# Varying a nanobody against a Stage 0 sporulation protein A homolog

The surface this nanobody covers spans a helix, a loop and a strand of the Stage 0 sporulation protein A homolog from Eubacteriales. It is rich in charged side chains, many of them acidic, with a few hydrophobic ones in between. All structures and outcomes here are computed rather than measured, and real binding may differ.

Target sequence: MLLNIAICDDEDSSRKIMIEYIERILDIENYRISEYKSGEELLSNFPEVIDILLLDVQMGGLTGMQAAKEIRRFDTSVNIIFTTAFVDFMQEGYEVRAFRYLLKPIAYEDFKKHLLGCINSILESEKRHLAIKEIENGNIVRIPIDSILYVETESRYVLIHTDKKTYKSRMGISNIERELECTKFYRCHRCYLINLKKVEGMKQNSVLIKGEDIIVSRYKMKELRIQLTSILGEILC

Starting nanobody, numbered sequentially rather than by an antibody scheme: QLQLVESGGGLVQAGGSMRLSCAASRNIENYNMGWHRQAPGKQRELVAKIGRYTTFYADSVKGRFTISRDNTKNTVYLQMNSLKVEDTAVYYCAAAHRSGDDLYWGQGTQVTVSS

Computed backbone of the complex, before any changes:
């Protein structure tokens, strides 16, 4: 796997140290590095492909936090690891969905831990997609499984409801259920396959997902309650 | 398009020394360079790498092998001292552009260490 890593820090010594650490951790065939000396340079020359951004918080001119906010307007997937001398920026990092913070001076073992953790997260995310053929354009679309709310049948089609849009496909709901085997999806009705992690509430004959009541077969309510209780226990632990 | 040609392999007695060379067809200044080896029936393994700022050696060769580069000759070297029978393998040179997508491998050179 080739990782595209960007380092944005206005201090040459900080960039050198992080490059030295990456060289020790990763084999030469597994990464490339782009360097930026300011937030302005980063934004003006933002790479088309980027997996990991190591971003200094306190730079002259545009701060790392300001740069991250701008980046999130057009790239919601890049993994941002902030570097900072101060712990006070954690709340703002949450708002831009930072992956981690590294406190300066950056120790090798801390850098290695967070870099490898980020890489593992990227690998896990890439393996967790549902591939479908869209009716309107015939294109194959890869849908992040964690974005799927529920699947329903509509006449000869299935509708795959996600956080952002609904996809329409000729695939059978049973085929989609089979592809989502070993995940937290449940066939609650012959017409509905729901993501148990997205259930917001439960009624006598339905579950609530993002404001929609999804009917549940009466024969499946008992098992569904058991499944939801198990998932809640996993979340709270 | 970067071509890599390894040379310097051959037969050597245990305890001996050998120097491998990897000649590149173009300037290698912006490339991270490495040596890998593959013994019969085993997976290819990293032996040594030389980056922009660091060198690295596998534990099995540390203290015995030295990687170096001469950018003016577009050549990377592997000096192998105190050779062991276990060092018998095909040795491959690799080049990876530091900021680009390019990754190149040589065809390899055989090193055979006899007891």
């Amino acid at each position: 796997m080739l990782l595209n890593i960007a380092i944005c820090d206005d201090e040459d010594s900080s960039r050198k140290i992080m490059i030295e650490y990456i060289e020790r951790i990763l084999d030469i065939e597994n990464y490339r590095i782009s360097e930026y000396k300011s937030g302005e340079e980063l934004l003006s020359n933002f790479p088309e492909v980027i997996d990991i951004l190591l971003l200094d918080v306190q730079m002259g001119g545009l701060t790392g936090m300001q740069a991250a906010k701008e980046i999130r307007r057009f790239d919601t997937s890049v993994n941002i690891i902030f570097t900072t001398a101060f712990v006070d920026f954690m709340q703002e990092g949450y708002e831009v969905r930072a992956f981690r913070y590294l406190l300066k001076p950056i120790a090798y073992e801390d850098f290695k831990k967070h870099l490898l953790g980020c890489i593992n997260s990227i690998l896990e995310s890439e393996k967790r997609h549902l591939a479908i053929k869209e009716i309107e354009n015939g294109n194959i679309v890869r849908i992040p499984i964690d974005s799927i709310l529920y699947v329903e049948t509509e006449s000869r089609y299935v509708l795959i409801h996600t956080d952002k849009k609904t996809y329409k496909s000729r695939m059978g709901i049973s085929n989609i259920e089979r592809e989502l085997e070993c995940t937290k999806f449940y066939r609650c009705h012959r017409c509905y396959l729901i993501n148990l992690k997205k259930v917001e509430g439960m009624k006598q004959n339905s579950v609530l997902i993002k404001g929609e009541d999804i009917i549940v077969s009466r024969y499946k309510m008992k098992e569904l309650r058991i499944q939801l209780t198990s998932i809640l226990g996993e979340i709270l632990c | 398009q970067l071509q890599l040609v390894e040379s310097g392999g051959g037969l050597v007695q245990a305890g001996g020394s050998m120097r491998l060379s990897c000649a590149a067809s173009r300037n290698i200044e912006n490339y991270n360079m490495g040596w890998h080896r593959q013994a019969p029936g085993k997976q290819r393994e990293l032996v040594a790498k030389i980056g922009r700022y660091t060198t690295f050696y596998a534990d099995s060769v540390k203290g015995r092998f030295t990687i170096s580069r001469d950018n003016t000759k577009n050549t990377v070297y592997l000096q192998m001292n105190s050779l062991k029978v276990e060092d018998t393998a095909v040795y491959y040179c690799a080049a990876a552009h530091r900021s680009g997508d390019d990754l190149y491998w040589g065809q390899g050179t055989q090193v055979t260490v006899s007891s």

On the target, the helix presents Lys16, Ile19, Glu20, Glu23 and Arg24. The loop runs from Leu26 to Glu29 and the strand from Tyr31 to Glu35, with Leu2 nearby. Every change is made in the nanobody, and each variant is compared with the reference, the best design up to that point.

## Ser99 to Lys and Asp101 to Asn

Against the target, Ser99 to Lys with Asp101 to Asn is predicted to make a far worse binder. In the reference's CDR3, Ser99 grazes target Arg32 and Ile33, while Asp101 rests against target Leu2 and forms a salt bridge with Arg32. The variant has no dependable modelled position. Removing a negative charge and adding a positive one near an arginine may be unfavorable, but the two effects cannot be separated.

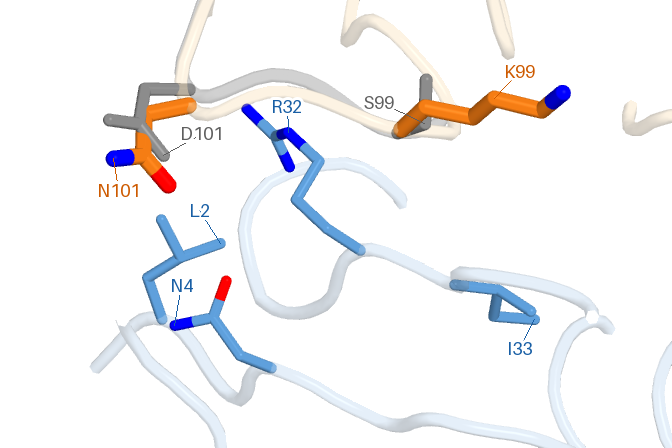
Asp101 to Asn and Ser99 to Lys, with old side chains gray, new ones orange, and target Leu2, Asn4, Arg32 and Ile33 blue. Each close-up shows one of several predicted models, with close polar atoms joined by dashes; only those that persist from model to model count as bonds in the text.

## Gly51 to Pro and Ser99 to Thr

The variant combining Gly51 to Pro and Ser99 to Thr shows a large loss of predicted affinity. Gly51 in CDR2 only brushes target Glu23, and Ser99 has little contact with the strand. The variant cannot be placed reliably, and these light contacts do not explain why.

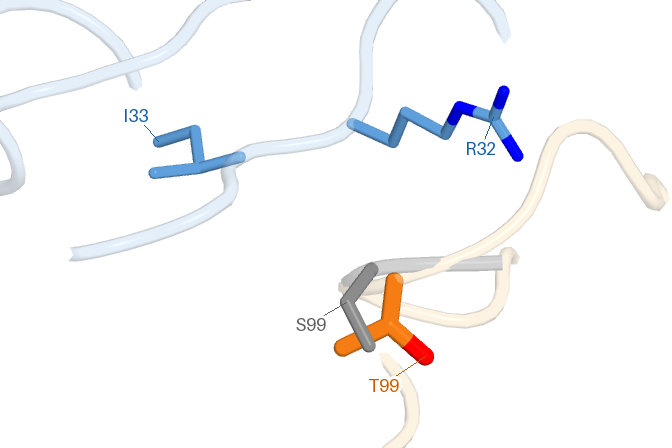
Ser99 to Thr, overlaid on the reference pose beside target Arg32 and Ile33.

## Ser99 to Gly and Asp101 to Asn

Once Ser99 becomes Gly and Asp101 becomes Asn, the binder is expected to grip far more loosely than the reference. Its position is uncertain. Asparagine again removes the charge that pairs with target Arg32, this time without an added lysine. That suggests the salt bridge matters in the starting CDR3, although glycine could also loosen the loop.

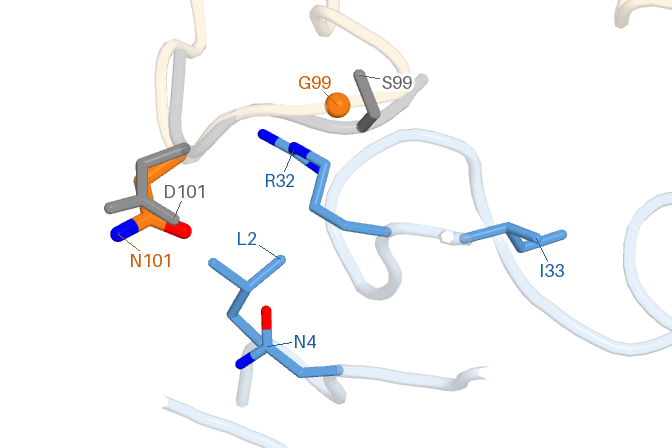
Asp101 to Asn and Ser99 to Gly near target Leu2, Asn4, Arg32 and Ile33.

## Lys49 to His and Arg98 to Leu

Lys49 to His with Arg98 to Leu makes for a much poorer predicted binder. Lys49 in CDR2 hydrogen bonds to the backbone of target Glu23 and Leu26, pairs with Asp27 and lies against Ile28. Arg98 in CDR3 shares a backbone hydrogen bond with target Ile33.

No clear binding arrangement emerges. Leucine could in principle keep a backbone bond, whereas histidine lacks lysine's reach and is mostly uncharged, so position 49 is the likelier cause.

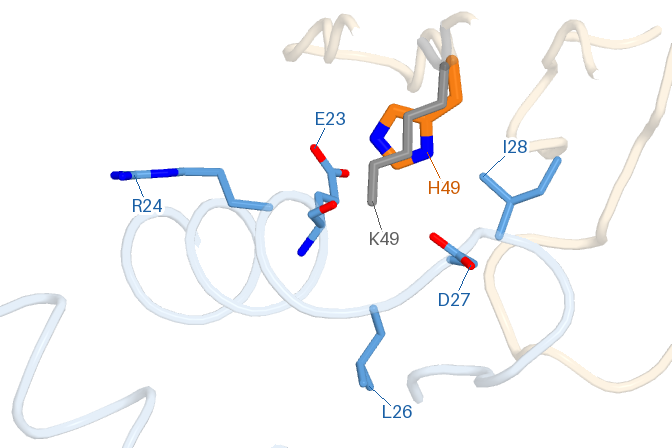
Lys49 to His, overlaid on the reference pose with target Glu23, Arg24, Leu26, Asp27 and Ile28.

## Arg52 to Thr and Ser99 to Thr

With Arg52 to Thr and Ser99 to Thr, predicted affinity falls steeply. Arg52 in CDR2 links the target's helix and strand through a backbone hydrogen bond with Glu23 and a salt bridge with Glu35. The new contacts are uncertain, but short, neutral threonine cannot form that bridge. This may explain the loss, though the change at the lightly engaged position 99 could contribute.

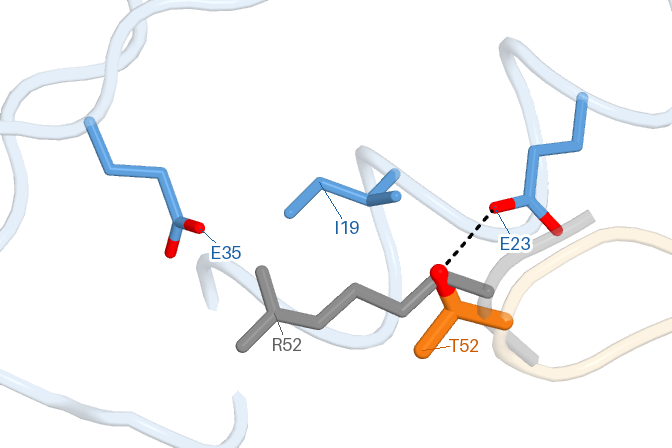
Arg52 to Thr with target Ile19, Glu23 and Glu35.

## Gly34 to Ile and Ser99 to Gln

After Gly34 to Ile and Ser99 to Gln, the modelled grip is far weaker than the reference's. Gly34 in CDR1 sits just within reach of target Ile28, and Ser99 skirts the strand. The variant finds no convincing fit. A branched side chain may lack room where glycine stood, but neither change is tested alone.

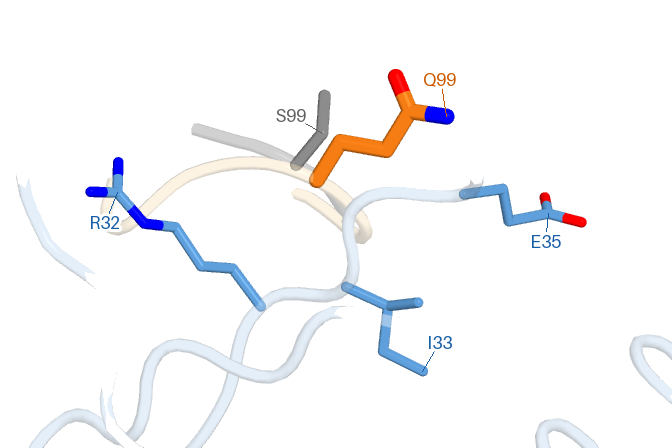
Ser99 to Gln, overlaid on the reference pose near target Arg32, Ile33 and Glu35.

## Gly51 to Asn and Tyr53 to Pro

Gly51 to Asn with Tyr53 to Pro yields a far worse computed binder. While Gly51 hardly meets the target, Tyr53 in CDR2 lies across target Lys16, Ile19 and Glu20 and makes a backbone hydrogen bond with Glu23. Proline has neither the broad aromatic ring nor a backbone NH, which may be why the variant has no settled placement. Asn51 could play a part too.

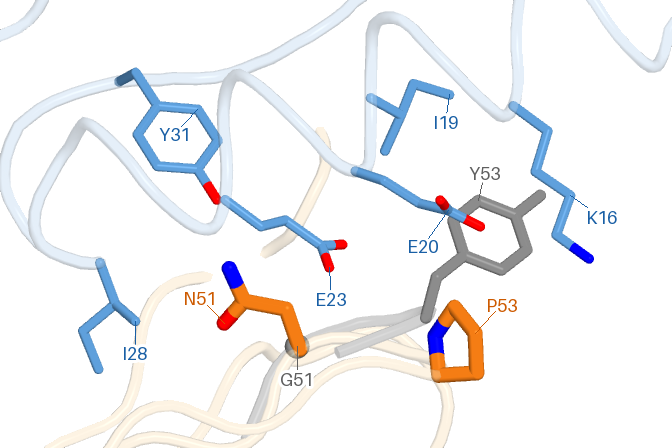
Tyr53 to Pro and Gly51 to Asn, overlaid on the reference pose with target Lys16, Ile19, Glu20 and Glu23.

## Ser99 to Thr and Gly100 to Thr

The variant with Ser99 to Thr and Gly100 to Thr gains predicted affinity. Before and after, position 99 grazes target Arg32 and Ile33, and position 100 grazes Arg32, so contacts do not explain the gain. Branched threonines may steady CDR3. Both changes are carried forward in the new reference.

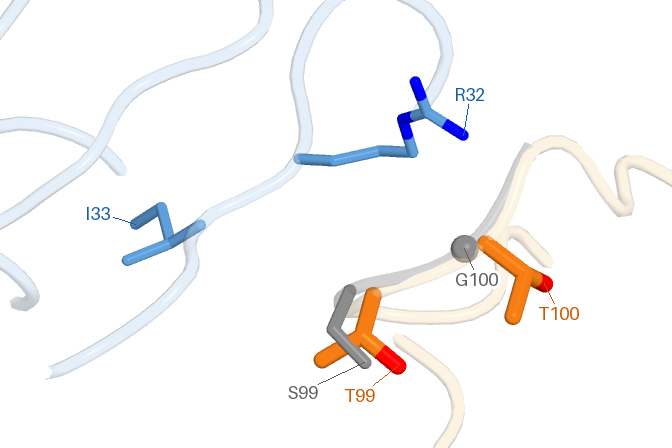
Ser99 to Thr and Gly100 to Thr beside target Arg32 and Ile33.

## Lys49 to Phe and Ala96 to Arg

Once Lys49 becomes Phe and Ala96 becomes Arg, the binder is predicted to hold far less tightly. Both original residues lean on target Ile28, and the variant's contacts cannot be assigned. Phenylalanine cannot supply lysine's hydrogen bonds or its salt bridge with target Asp27, while arginine may crowd the space alanine occupies.

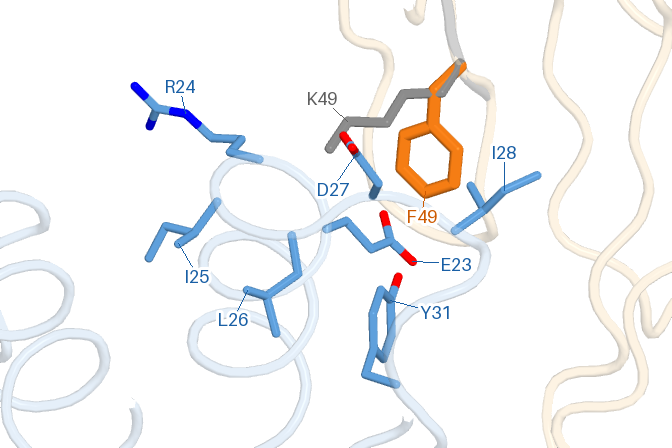
Lys49 to Phe, overlaid on the reference pose with target Glu23 through Ile28 and Tyr31.

## Lys49 to Ile and Arg52 to Lys

Lys49 to Ile with Arg52 to Lys is expected to make a much worse binder. No trustworthy complex results. Lysine at 52 keeps a positive charge for target Glu35, though with different geometry, whereas isoleucine at 49 offers the target loop nothing polar. Every replacement of Lys49 accompanies a large loss, suggesting that its amine matters, although each comes with a second change.

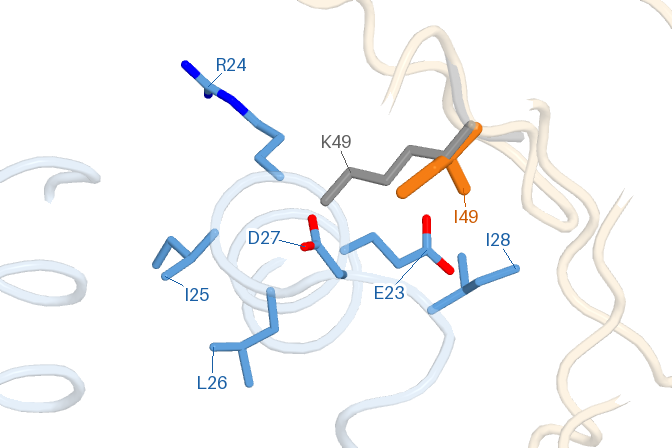
Lys49 to Ile, overlaid on the reference pose with target Glu23 through Ile28.

## Glu29 to Asp and Gly51 to Pro

Combining Glu29 to Asp with Gly51 to Pro brings a gain in predicted affinity. Binder position 29 in CDR1 has no lasting target contact with either side chain. Pro51 settles against target Glu23, which glycine only brushes, and may also stiffen CDR2. Both changes join the reference.

Pro51 and Thr99 together fare very poorly in the second variant. This design differs from that one only by binder Asp29 and Thr100, showing how strongly a change can depend on its background.

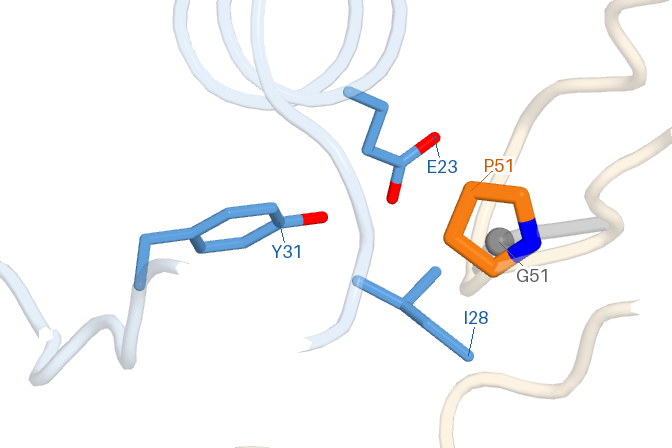
Gly51 to Pro with target Glu23, Ile28 and Tyr31.

## Phe56 to Gly and Arg98 to Trp

With Phe56 to Gly and Arg98 to Trp, the binder is expected to grip more tightly than the reference. Phe56 in CDR2 rests against target Glu23 and Arg24, contacts that glycine gives up. Trp98 keeps the backbone bond to target Ile33, and framework Leu46 newly meets target Asp27. Removing the phenyl ring may let the nanobody sit a little differently, but neither change can be credited alone. Both are kept.

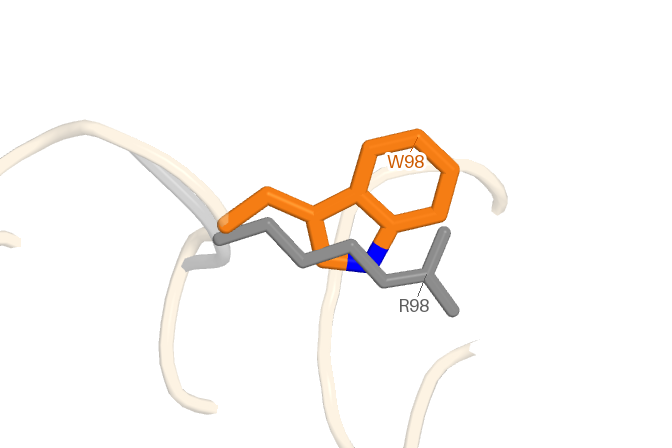
Arg98 to Trp, with no target residue near enough to be drawn.

## Thr54 to Glu and Ala94 to Val

Thr54 to Glu with Ala94 to Val makes for a far weaker predicted binder. Thr54 in CDR2 nestles against target Glu20 and Glu23 and hydrogen bonds with the latter, while Ala94 in CDR3 just reaches target Ile28. The variant's placement is unresolved. A glutamate beside two target glutamates probably suffers repulsion, and valine may add crowding.

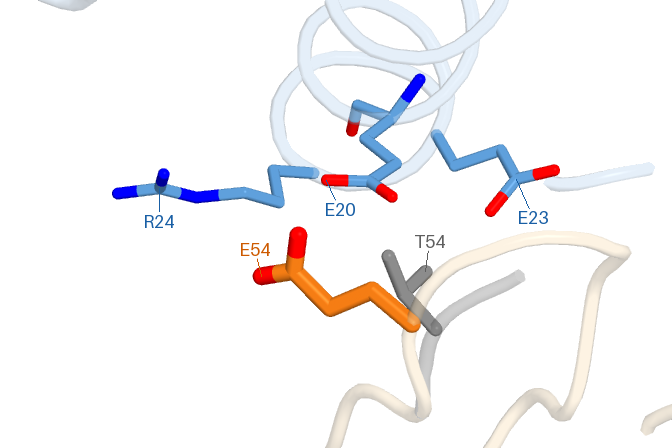
Thr54 to Glu, overlaid on the reference pose beside target Glu20, Glu23 and Arg24.

## Trp98 to Arg and Asp101 to Pro

The variant with Trp98 to Arg and Asp101 to Pro has about the same predicted affinity as the reference. Position 98 keeps its backbone bond to target Ile33. Asp101 by now only skims target Leu2 and Arg32, and Pro101 makes a backbone hydrogen bond with Arg32. With no salt bridge left to lose, aspartate may be more replaceable here than in the starting design. Neither change is carried forward.

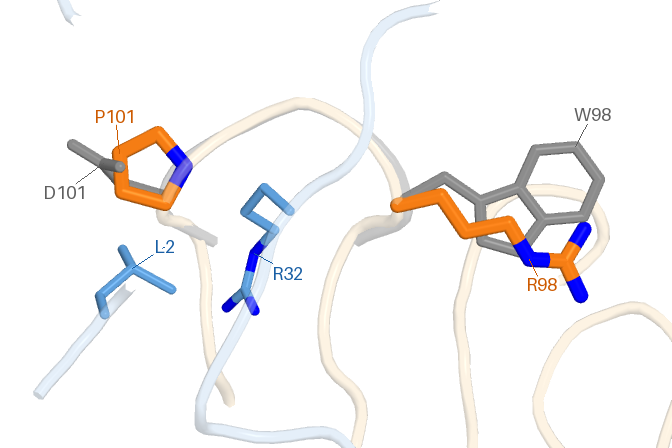
Asp101 to Pro and Trp98 to Arg with target Leu2 and Arg32.

## The resulting design

The best design carries Glu29 to Asp, Gly51 to Pro, Phe56 to Gly, Arg98 to Trp, Ser99 to Thr and Gly100 to Thr. It is predicted to bind far better than the start, with a confidently modelled interface.

Its sequence: QLQLVESGGGLVQAGGSMRLSCAASRNIDNYNMGWHRQAPGKQRELVAKIPRYTTGYADSVKGRFTISRDNTKNTVYLQMNSLKVEDTAVYYCAAAHWTTDDLYWGQGTQVTVSS

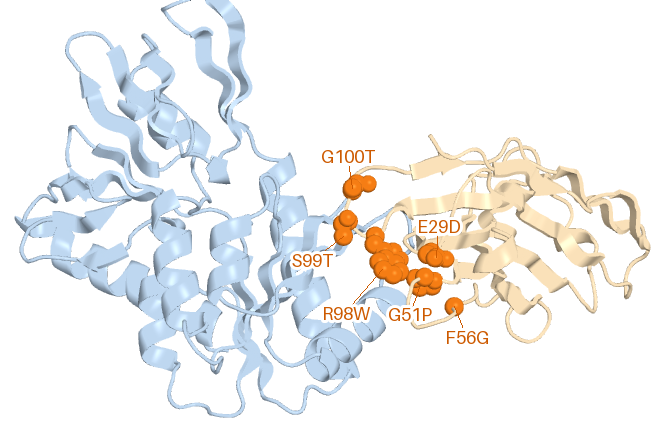
The whole final complex, with the target pale blue, the binder pale orange and side chains that differ from the start as orange spheres.

## What this target wants from a binder

The predictions favor an interface centered on CDR2 and target Glu23. On the binder, that means a long hydrogen bond donor at Lys49, a positive Arg52 facing target Glu35, an aromatic Tyr53 across the helix and a small, polar Thr54. Pro51 adds contact in a suitable background.

Along the target loop, binder Asn32 and Ala96 cover Ile28, binder Leu46 meets Asp27, and binder His36 and Leu103 engage Glu29. Binder position 98 holds the strand through its backbone with either arginine or tryptophan, and the threonines at 99 and 100 are favored as a pair.

Because all changes come in pairs, the cautions are inferences. The predictions argue against replacing Lys49, shortening Arg52, putting proline at 53, placing an acid at 54, or adding bulk at binder positions 34, 94 and 96 around target Ile28.